Q: The site on this DUF2087 domain-containing protein from Streptomycetaceae is largely helical, and it mixes arginines and acidic residues with leucines and phenylalanines. How does a nanobody cover the oily groups while accommodating the charges beside them?

The target is: MSENAATGPRAVTALFPRGRLTAIPRKTARREQVLVHLSETLFERDRDYSEREVNEALLTVHDDFSALRRHLVIGGHLSRTRDGSSYRRGK

The starting nanobody is: QVQLVESGGGLVQAGGSLRLSCAASGFTVSSNSLHWYRQAPGKEREWVAAILGSGSRTHYADSVKGRFTISRDNAKNTVYLQMNSLKPEDTAVYYCNVHIFLSPDDVESYWGQGTQVTVSS

A model of the two together, with the target as the first chain:
Amino acid sequence: MSENAATGPRAVTALFPRGRLTAIPRKTARREQVLVHLSETLFERDRDYSEREVNEALLTVHDDFSALRRHLVIGGHLSRTRDGSSYRRGK
Amino acid sequence: QVQLVESGGGLVQAGGSLRLSCAASGFTVSSNSLHWYRQAPGKEREWVAAILGSGSRTHYADSVKGRFTISRDNAKNTVYLQMNSLKPEDTAVYYCNVHIFLSPDDVESYWGQGTQVTVSS
């Protein structure tokens, strides 16, 4: 029984048919895998990003970049200043 | 006015190479993320590669990783897609695409007219 062998980057990329995320996963564990993957592939550590730069990067993989951004912040993968003027990798 | 014009498509044998160009006007390629998409007959348009405006990071679809390289020449305001080790499955119309943010949440999307790539076996 190995239906959940999707623990590596290769397994999570199966969620990107035709190179884009079709839907944000509803299951928390699968969604966390996506958020980790996006943070590692789209954002460098020790670098600040504006909200526009964050949205620009997320739009490459999904149309609802605002939802992805909210998940990334809530999950601690990105941190932001109180006024939202600057984002960076959190973990 | 924003325009994207693709060129460099053509007929090539499997295993061959082509370089596509996307000449941009009305914005600068150095500060915006540009993408290549492709669409084969009877199929949905699929994303191929991106070069992000910030940090100049590149990202590729699994099907082309290691064979295709996206790059830009800021002096010519042009983005390139170098396609090596071409396969018949790469046959498609290739489109250049940019998303221009007017504000953090206000995005305009622009597409070129496409350039045909045909890979014969």
């Amino acid at each position: 029984m190995s239906e959940n062998a999707a623990t590596g980057p290769r397994a999570v990329t199966a969620l990107f048919p035709r190179g884009r995320l079709t839907a944000i996963p509803r299951k928390t564990a699968r969604r966390e895998q996506v958020l980790v993957h996006l943070s590692e592939t789209l954002f460098e550590r020790d670098r600040d990003y504006s909200e526009r730069e964050v949205n620009e990067a997320l739009l490459t993989v999904h149309d609802d970049f605002s939802a992805l951004r909210r998940h990334l912040v809530i999950g601690g993968h990105l941190s932001r200043t109180r006024d939202g003027s600057s984002y960076r990798r959190g973990k | 006015q924003v325009q994207l014009v693709e060129s460099g498509g053509g007929l090539v044998q499997a295993g061959g190479s082509l370089r596509l160009s996307c000449a941009a006007s009305g914005f600068t390629v150095s500060s915006n993320s540009l993408h290549w998409y492709r669409q084969a007959p009877g199929k949905e348009r699929e994303w191929v590669a991106a070069i992000l405006g910030s940090g100049s990071r590149t990202h590729y679809a699994d099907s082309v990783k290691g064979r295709f390289t996206i790059s830009r020449d800021n002096a010519k305001n042009t983005v390139y897609l170098q396609m090596n080790s071409l396969k018949p499955e790469d046959t498609a119309v290739y489109y250049c695409n940019v998303h221009i943010f007017l504000s953090p949440d206000d995005v305009e999307s622009y597409w070129g007219q496409g350039t045909q790539v045909t890979v014969s076996s």

A: Every structure and outcome here is a computer prediction, not a measurement. Residues are numbered sequentially along each chain, without an antibody scheme. At the start, the binder's CDR1 loop meets target Arg52 and Glu56, CDR2 reaches Leu42 and Ala57, and CDR3 lies against Leu59 and Phe65. The binder's framework also touches the target loop from Arg18 to Arg20.

Q: What happens with methionine in place of Phe101, in the binder's CDR3?

A: The phenylalanine rests against target Arg52, Asn55, Glu56, Leu59 and Phe65. The mutant ranks far worse, and no reliable bound arrangement emerges. A flexible chain probably cannot fill this space as a broad, rigid ring does.

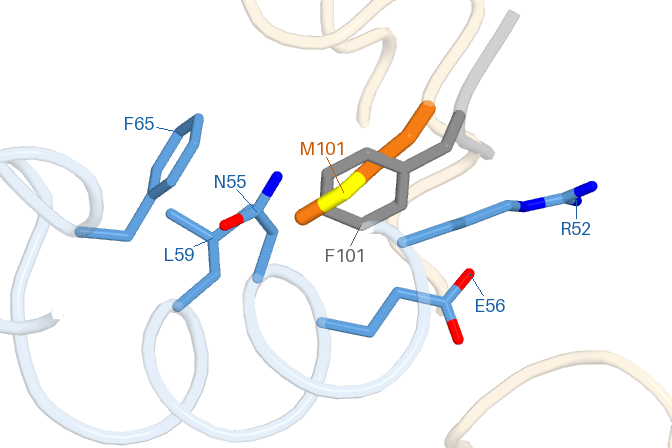
Methionine in place of Phe101, with the old side chain gray, the new one orange, and target Arg52, Asn55, Glu56, Leu59 and Phe65 blue. Only one of the repeated predictions is pictured each time, with dashes for its possible hydrogen bonds; only those that persist from model to model count as bonds in the text.

Q: And aspartate in place of Ser33, in CDR1?

A: The serine sits against target Glu56, hydrogen bonding to it through both backbone and side chain. This change ranks far worse than the start. The binder's placement becomes uncertain, but a carboxylate beside a glutamate would be expected to repel it.

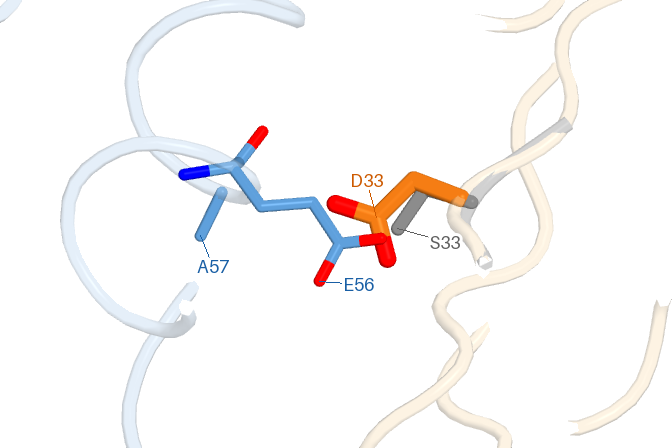
Aspartate in place of Ser33, laid onto the earlier design's pose, with target Glu56 and Ala57.

Q: What about asparagine in place of Ser33?

A: This replaces the same partner of target Glu56 with a neutral amide. It too ranks far worse, with no dependable pose. Charge therefore seems only part of the problem, and the position may need serine's small size.

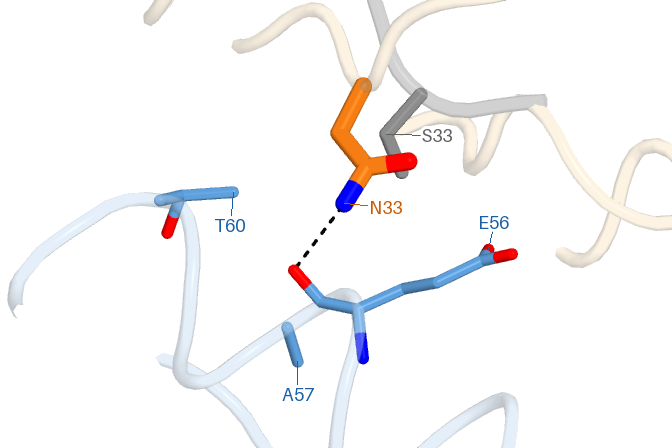
Asparagine in place of Ser33, with target Glu56, Ala57 and Thr60.

Q: How does isoleucine in place of Phe101 fare?

A: A branched hydrocarbon replaces the ring that spans the target from Arg52 to Phe65. The mutant ranks worse than the start, and its contacts cannot be trusted. Being hydrophobic is apparently not enough here without the ring's shape.

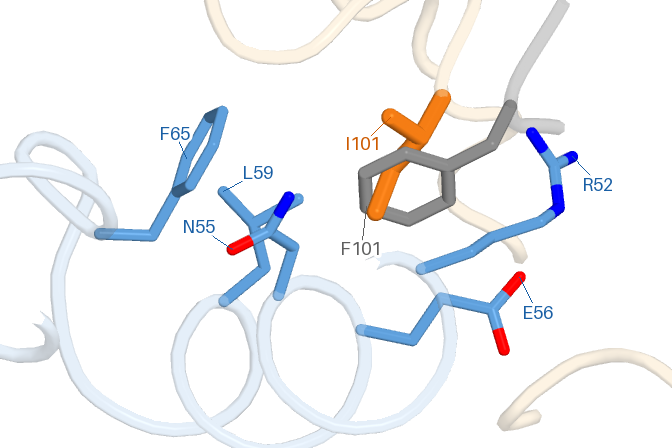
Isoleucine in place of Phe101, with target Arg52, Asn55, Glu56, Leu59 and Phe65.

Q: In CDR2, what does glycine in place of Ser54 do?

A: The serine only grazes target Arg47 and Glu53. Removing its side chain gives a mutant that ranks far worse and has no clear placement. Such faint contacts don't explain this, though glycine may make the loop too flexible.

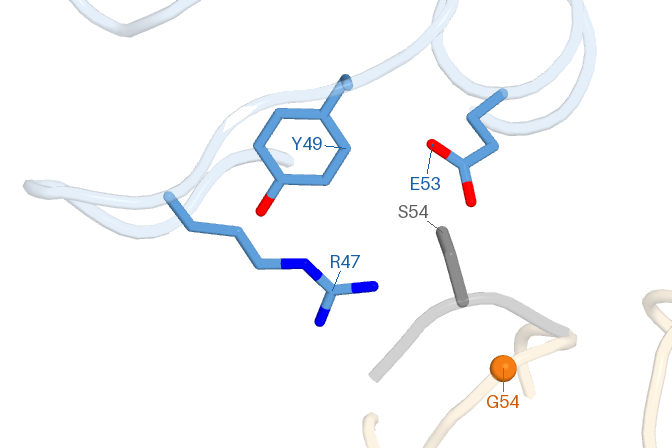
Glycine in place of Ser54, laid onto the earlier design's pose, with target Arg47, Tyr49 and Glu53.

Q: And valine in place of Leu34, in CDR1?

A: The leucine makes no lasting contact with the target. This mutant ranks better and becomes the best design so far, so Val34 is carried forward. Valine has no steady contact either, while binder Ser33 stops packing against target Glu56, and binder Arg57 against target Glu44. The contacts don't account for the gain. Perhaps a smaller side chain helps the loop settle within the nanobody's own fold.

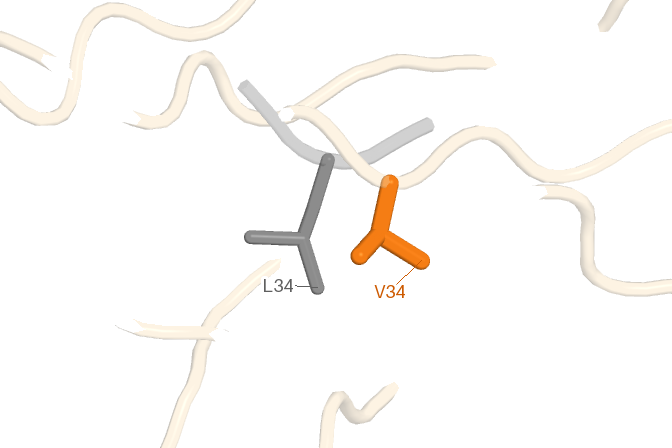
Valine in place of Leu34, with no target residue close enough to draw.

Q: On that background, what comes of tryptophan in place of Asp105?

A: This CDR3 aspartate lies near target Glu51, another negative charge. Against the best design so far, the mutant ranks far worse, and no convincing complex is predicted. Any relief from repulsion is probably outweighed by the large ring or the loss of a small polar group.

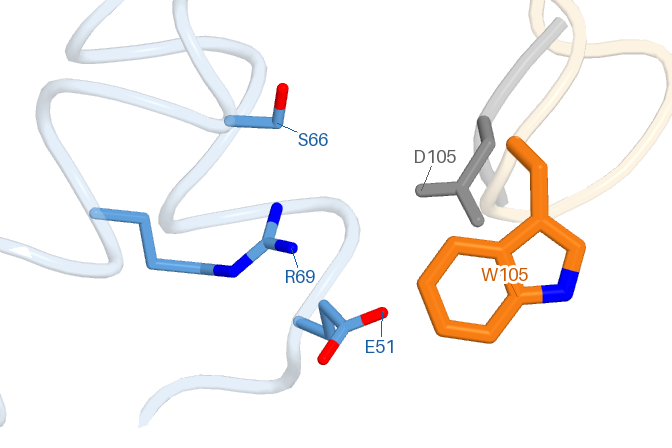
Tryptophan in place of Asp105, with target Glu51, Ser66 and Arg69.

Q: What about arginine in place of Asn32, in CDR1?

A: In the best design so far, the asparagine just brushes target Arg52. The change ranks far worse and leaves the pose unresolved. A long, positive side chain beside a target arginine plausibly brings both crowding and repulsion.

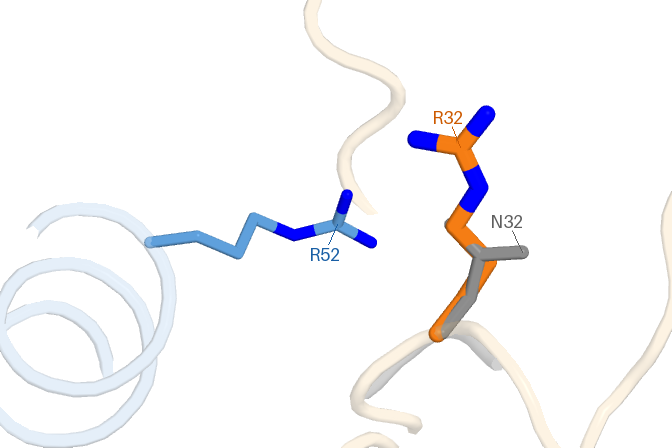
Arginine in place of Asn32, laid onto the earlier design's pose, with target Arg52.

Q: How does threonine in place of Val107 compare?

A: This CDR3 valine leans on target Phe65. The mutant ranks better, and Thr107 joins Val34 in the best design so far. Threonine has nearly the same shape and keeps the Phe65 contact. Its hydroxyl may suit a partly exposed position, although no new hydrogen bond to the target appears.

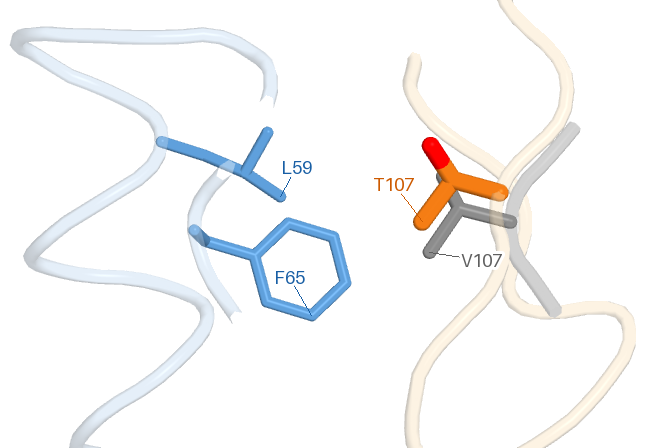
Threonine in place of Val107, with target Leu59 and Phe65.

Q: And asparagine in place of Asp105?

A: The aspartate now touches target Ser66 and forms a salt bridge with Arg69, while still lying near Glu51. Asparagine ranks better and is carried forward too. It keeps the Ser66 contact and hydrogen bonds to Arg69. The likely benefit is that a neutral amide of similar size still engages the arginine without repelling the glutamate.

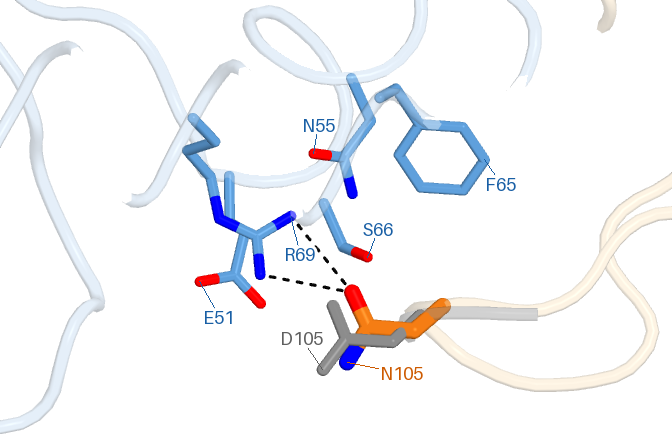
Asparagine in place of Asp105, with target Glu51, Asn55, Phe65, Ser66 and Arg69.

Q: What follows from phenylalanine in place of Val34?

A: The valine has no regular partner on the target. The mutant ranks worse, so Val34 stays. Phenylalanine finds no partner either, while binder Ser33 loses its hydrogen bond to target Glu56 and binder Trp47 loses contact with target Thr60. Extra bulk within the nanobody may displace the residues that do face the target.

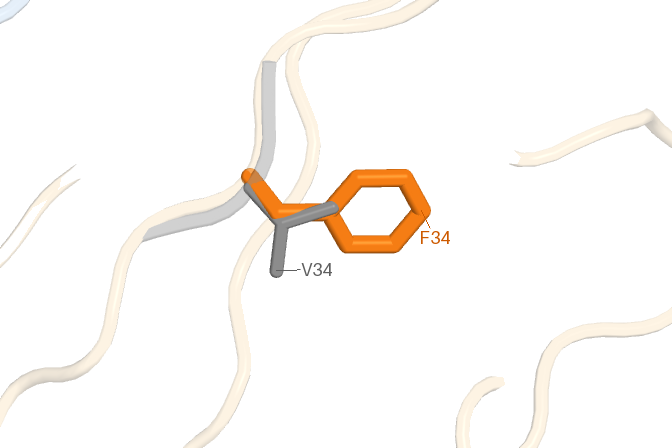
Phenylalanine in place of Val34, with no target residue near enough to show.

Q: In CDR2, what about valine in place of Gly53?

A: The glycine's backbone hydrogen bonds to target Glu56. This change ranks far worse. Valine hardly reaches Glu56, and the neighboring binder residues lose contacts with it too: Leu52 its packing and Ser54 its backbone hydrogen bond. Farther away, binder Asn105 trades packing against target Ser66 for a hydrogen bond. The branched side chain probably pushes CDR2 away from the glutamate.

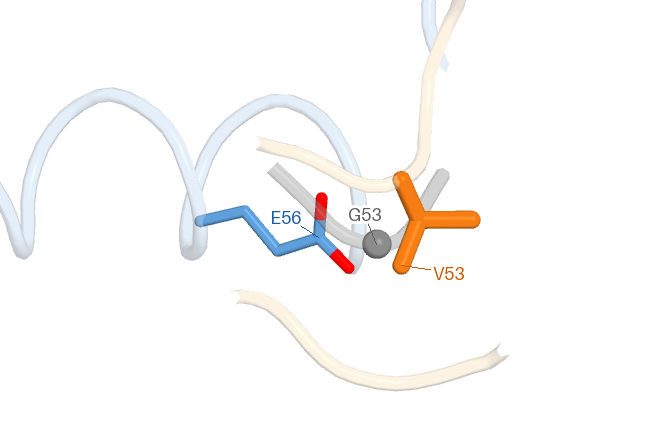
Valine in place of Gly53, with target Glu56.

Q: And glutamate in place of Phe101?

A: The ring still contacts target Arg52, Asn55, Glu56, Leu59 and Phe65. With glutamate, the design ranks far worse and cannot be placed reliably. Although Arg52 might offer a salt bridge, losing the ring and putting a charge near Glu56 and oily side chains likely costs much more.

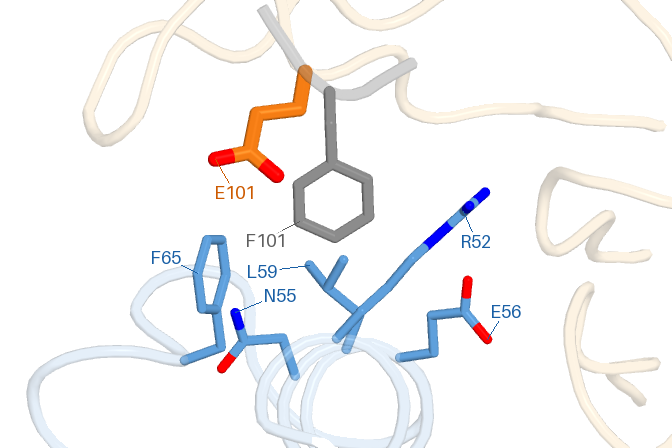
Glutamate in place of Phe101, with target Arg52, Asn55, Glu56, Leu59 and Phe65.

Q: What does serine in place of Gly53 do?

A: The existing contact is again the backbone hydrogen bond to target Glu56. The mutant ranks about the same as the best design so far, which keeps glycine. Serine preserves that bond and adds one from its hydroxyl, but Glu56 loses its bonds to binder Ser33 and the Ser54 backbone. The gain and losses seem to cancel.

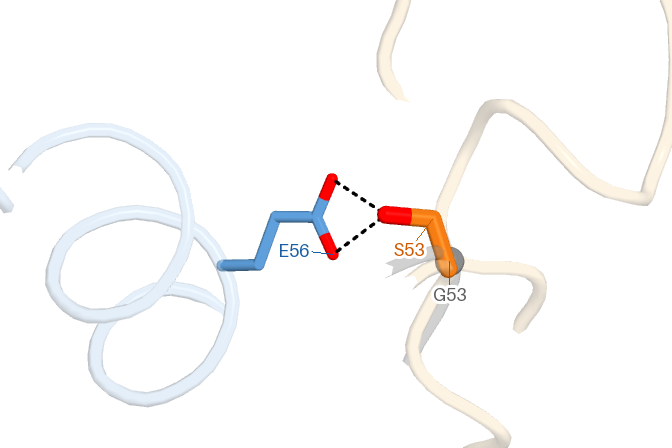
Serine in place of Gly53, with target Glu56.

Q: How about serine in place of Asp106, in CDR3?

A: The aspartate makes only glancing contact with target Phe65. The ranking is essentially unchanged, and the change is not kept. Serine touches Phe65 just as lightly, suggesting that the charge here matters little.

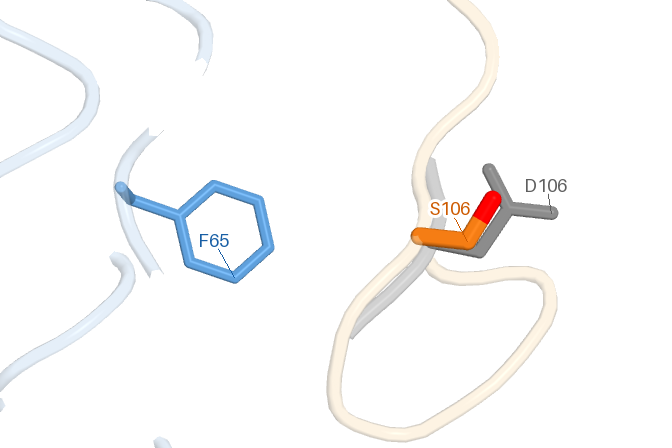
Serine in place of Asp106, with target Phe65.

Q: What happens with tyrosine in place of Ser33?

A: The serine's hydroxyl hydrogen bonds to target Glu56. Tyrosine ranks far worse, with no credible pose. It also carries a hydroxyl, but at the end of a large ring that probably cannot fit so close to the target helix.

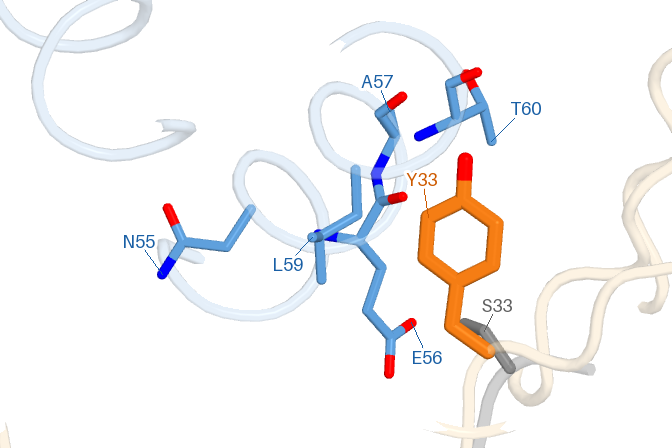
Tyrosine in place of Ser33, laid onto the earlier design's pose, with target Asn55, Glu56, Ala57, Leu59 and Thr60.

Q: And tyrosine in place of His99, in CDR3?

A: The histidine lies against target Leu59. This mutant ranks about level with the best design so far, so His99 remains. Tyrosine keeps the Leu59 contact and adds a hydrogen bond to target Asp63, while binder Ser33 loses its bond to target Glu56. One polar contact may simply be replacing another.

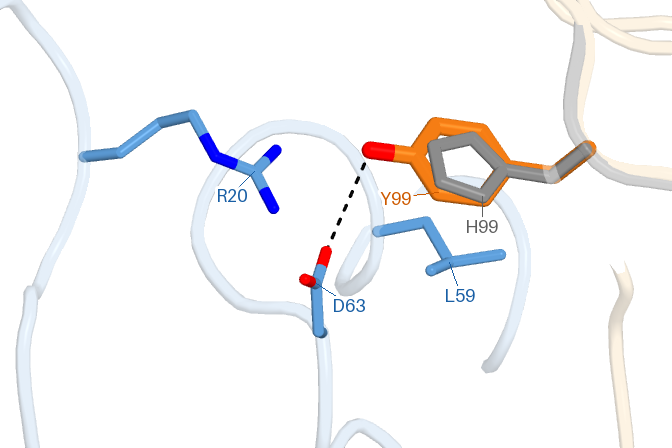
Tyrosine in place of His99, with target Arg20, Leu59 and Asp63.

Q: Which design is best overall?

A: It has valine in place of Leu34, asparagine in place of Asp105 and threonine in place of Val107. It ranks far better than the start, and its interface is predicted with moderate confidence.

Its sequence is: QVQLVESGGGLVQAGGSLRLSCAASGFTVSSNSVHWYRQAPGKEREWVAAILGSGSRTHYADSVKGRFTISRDNAKNTVYLQMNSLKPEDTAVYYCNVHIFLSPNDTESYWGQGTQVTVSS

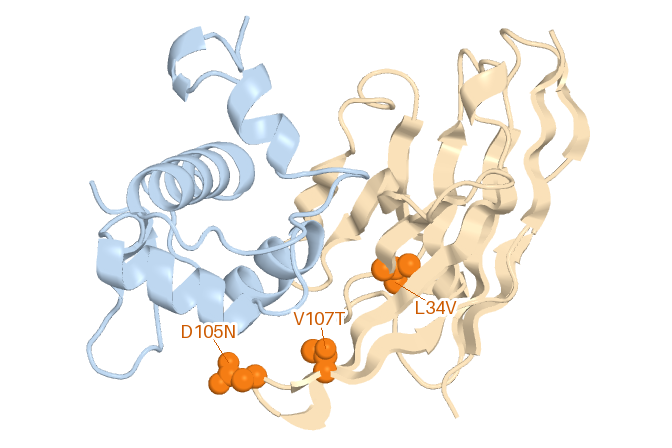
The whole final complex, with the target pale blue, the binder pale orange and the side chains that differ from the start as orange spheres.

Q: So what does this target want from a binder?

A: The predictions favor phenylalanine at binder position 101, lying across target Arg52, Asn55, Glu56, Leu59 and Phe65. Beside it, binder His99 or a tyrosine covers Leu59, and Thr107 meets Phe65. Around target Glu56, they favor small residues that hydrogen bond at close range: Ser33, glycine or serine at 53, and Ser54, which bonds to Glu56 in the final design. At 105, they prefer a compact, neutral amide that reaches target Arg69 without opposing Glu51. Away from the contact surface, valine suits position 34 better than the larger residues tried.

The modelled interface also uses binder Tyr37, Glu44, Glu46 and Trp47 against the target loop bearing Arg18 and Arg20, though no mutant tests them.

The predictions disfavor giving up the ring at 101, enlarging Ser33, branching at 53, glycine at 54 and a bulky ring at 105. They also argue against placing like charges near target Arg52 or Glu56, and they show no advantage for an added hydrogen bond that comes at the expense of existing ones.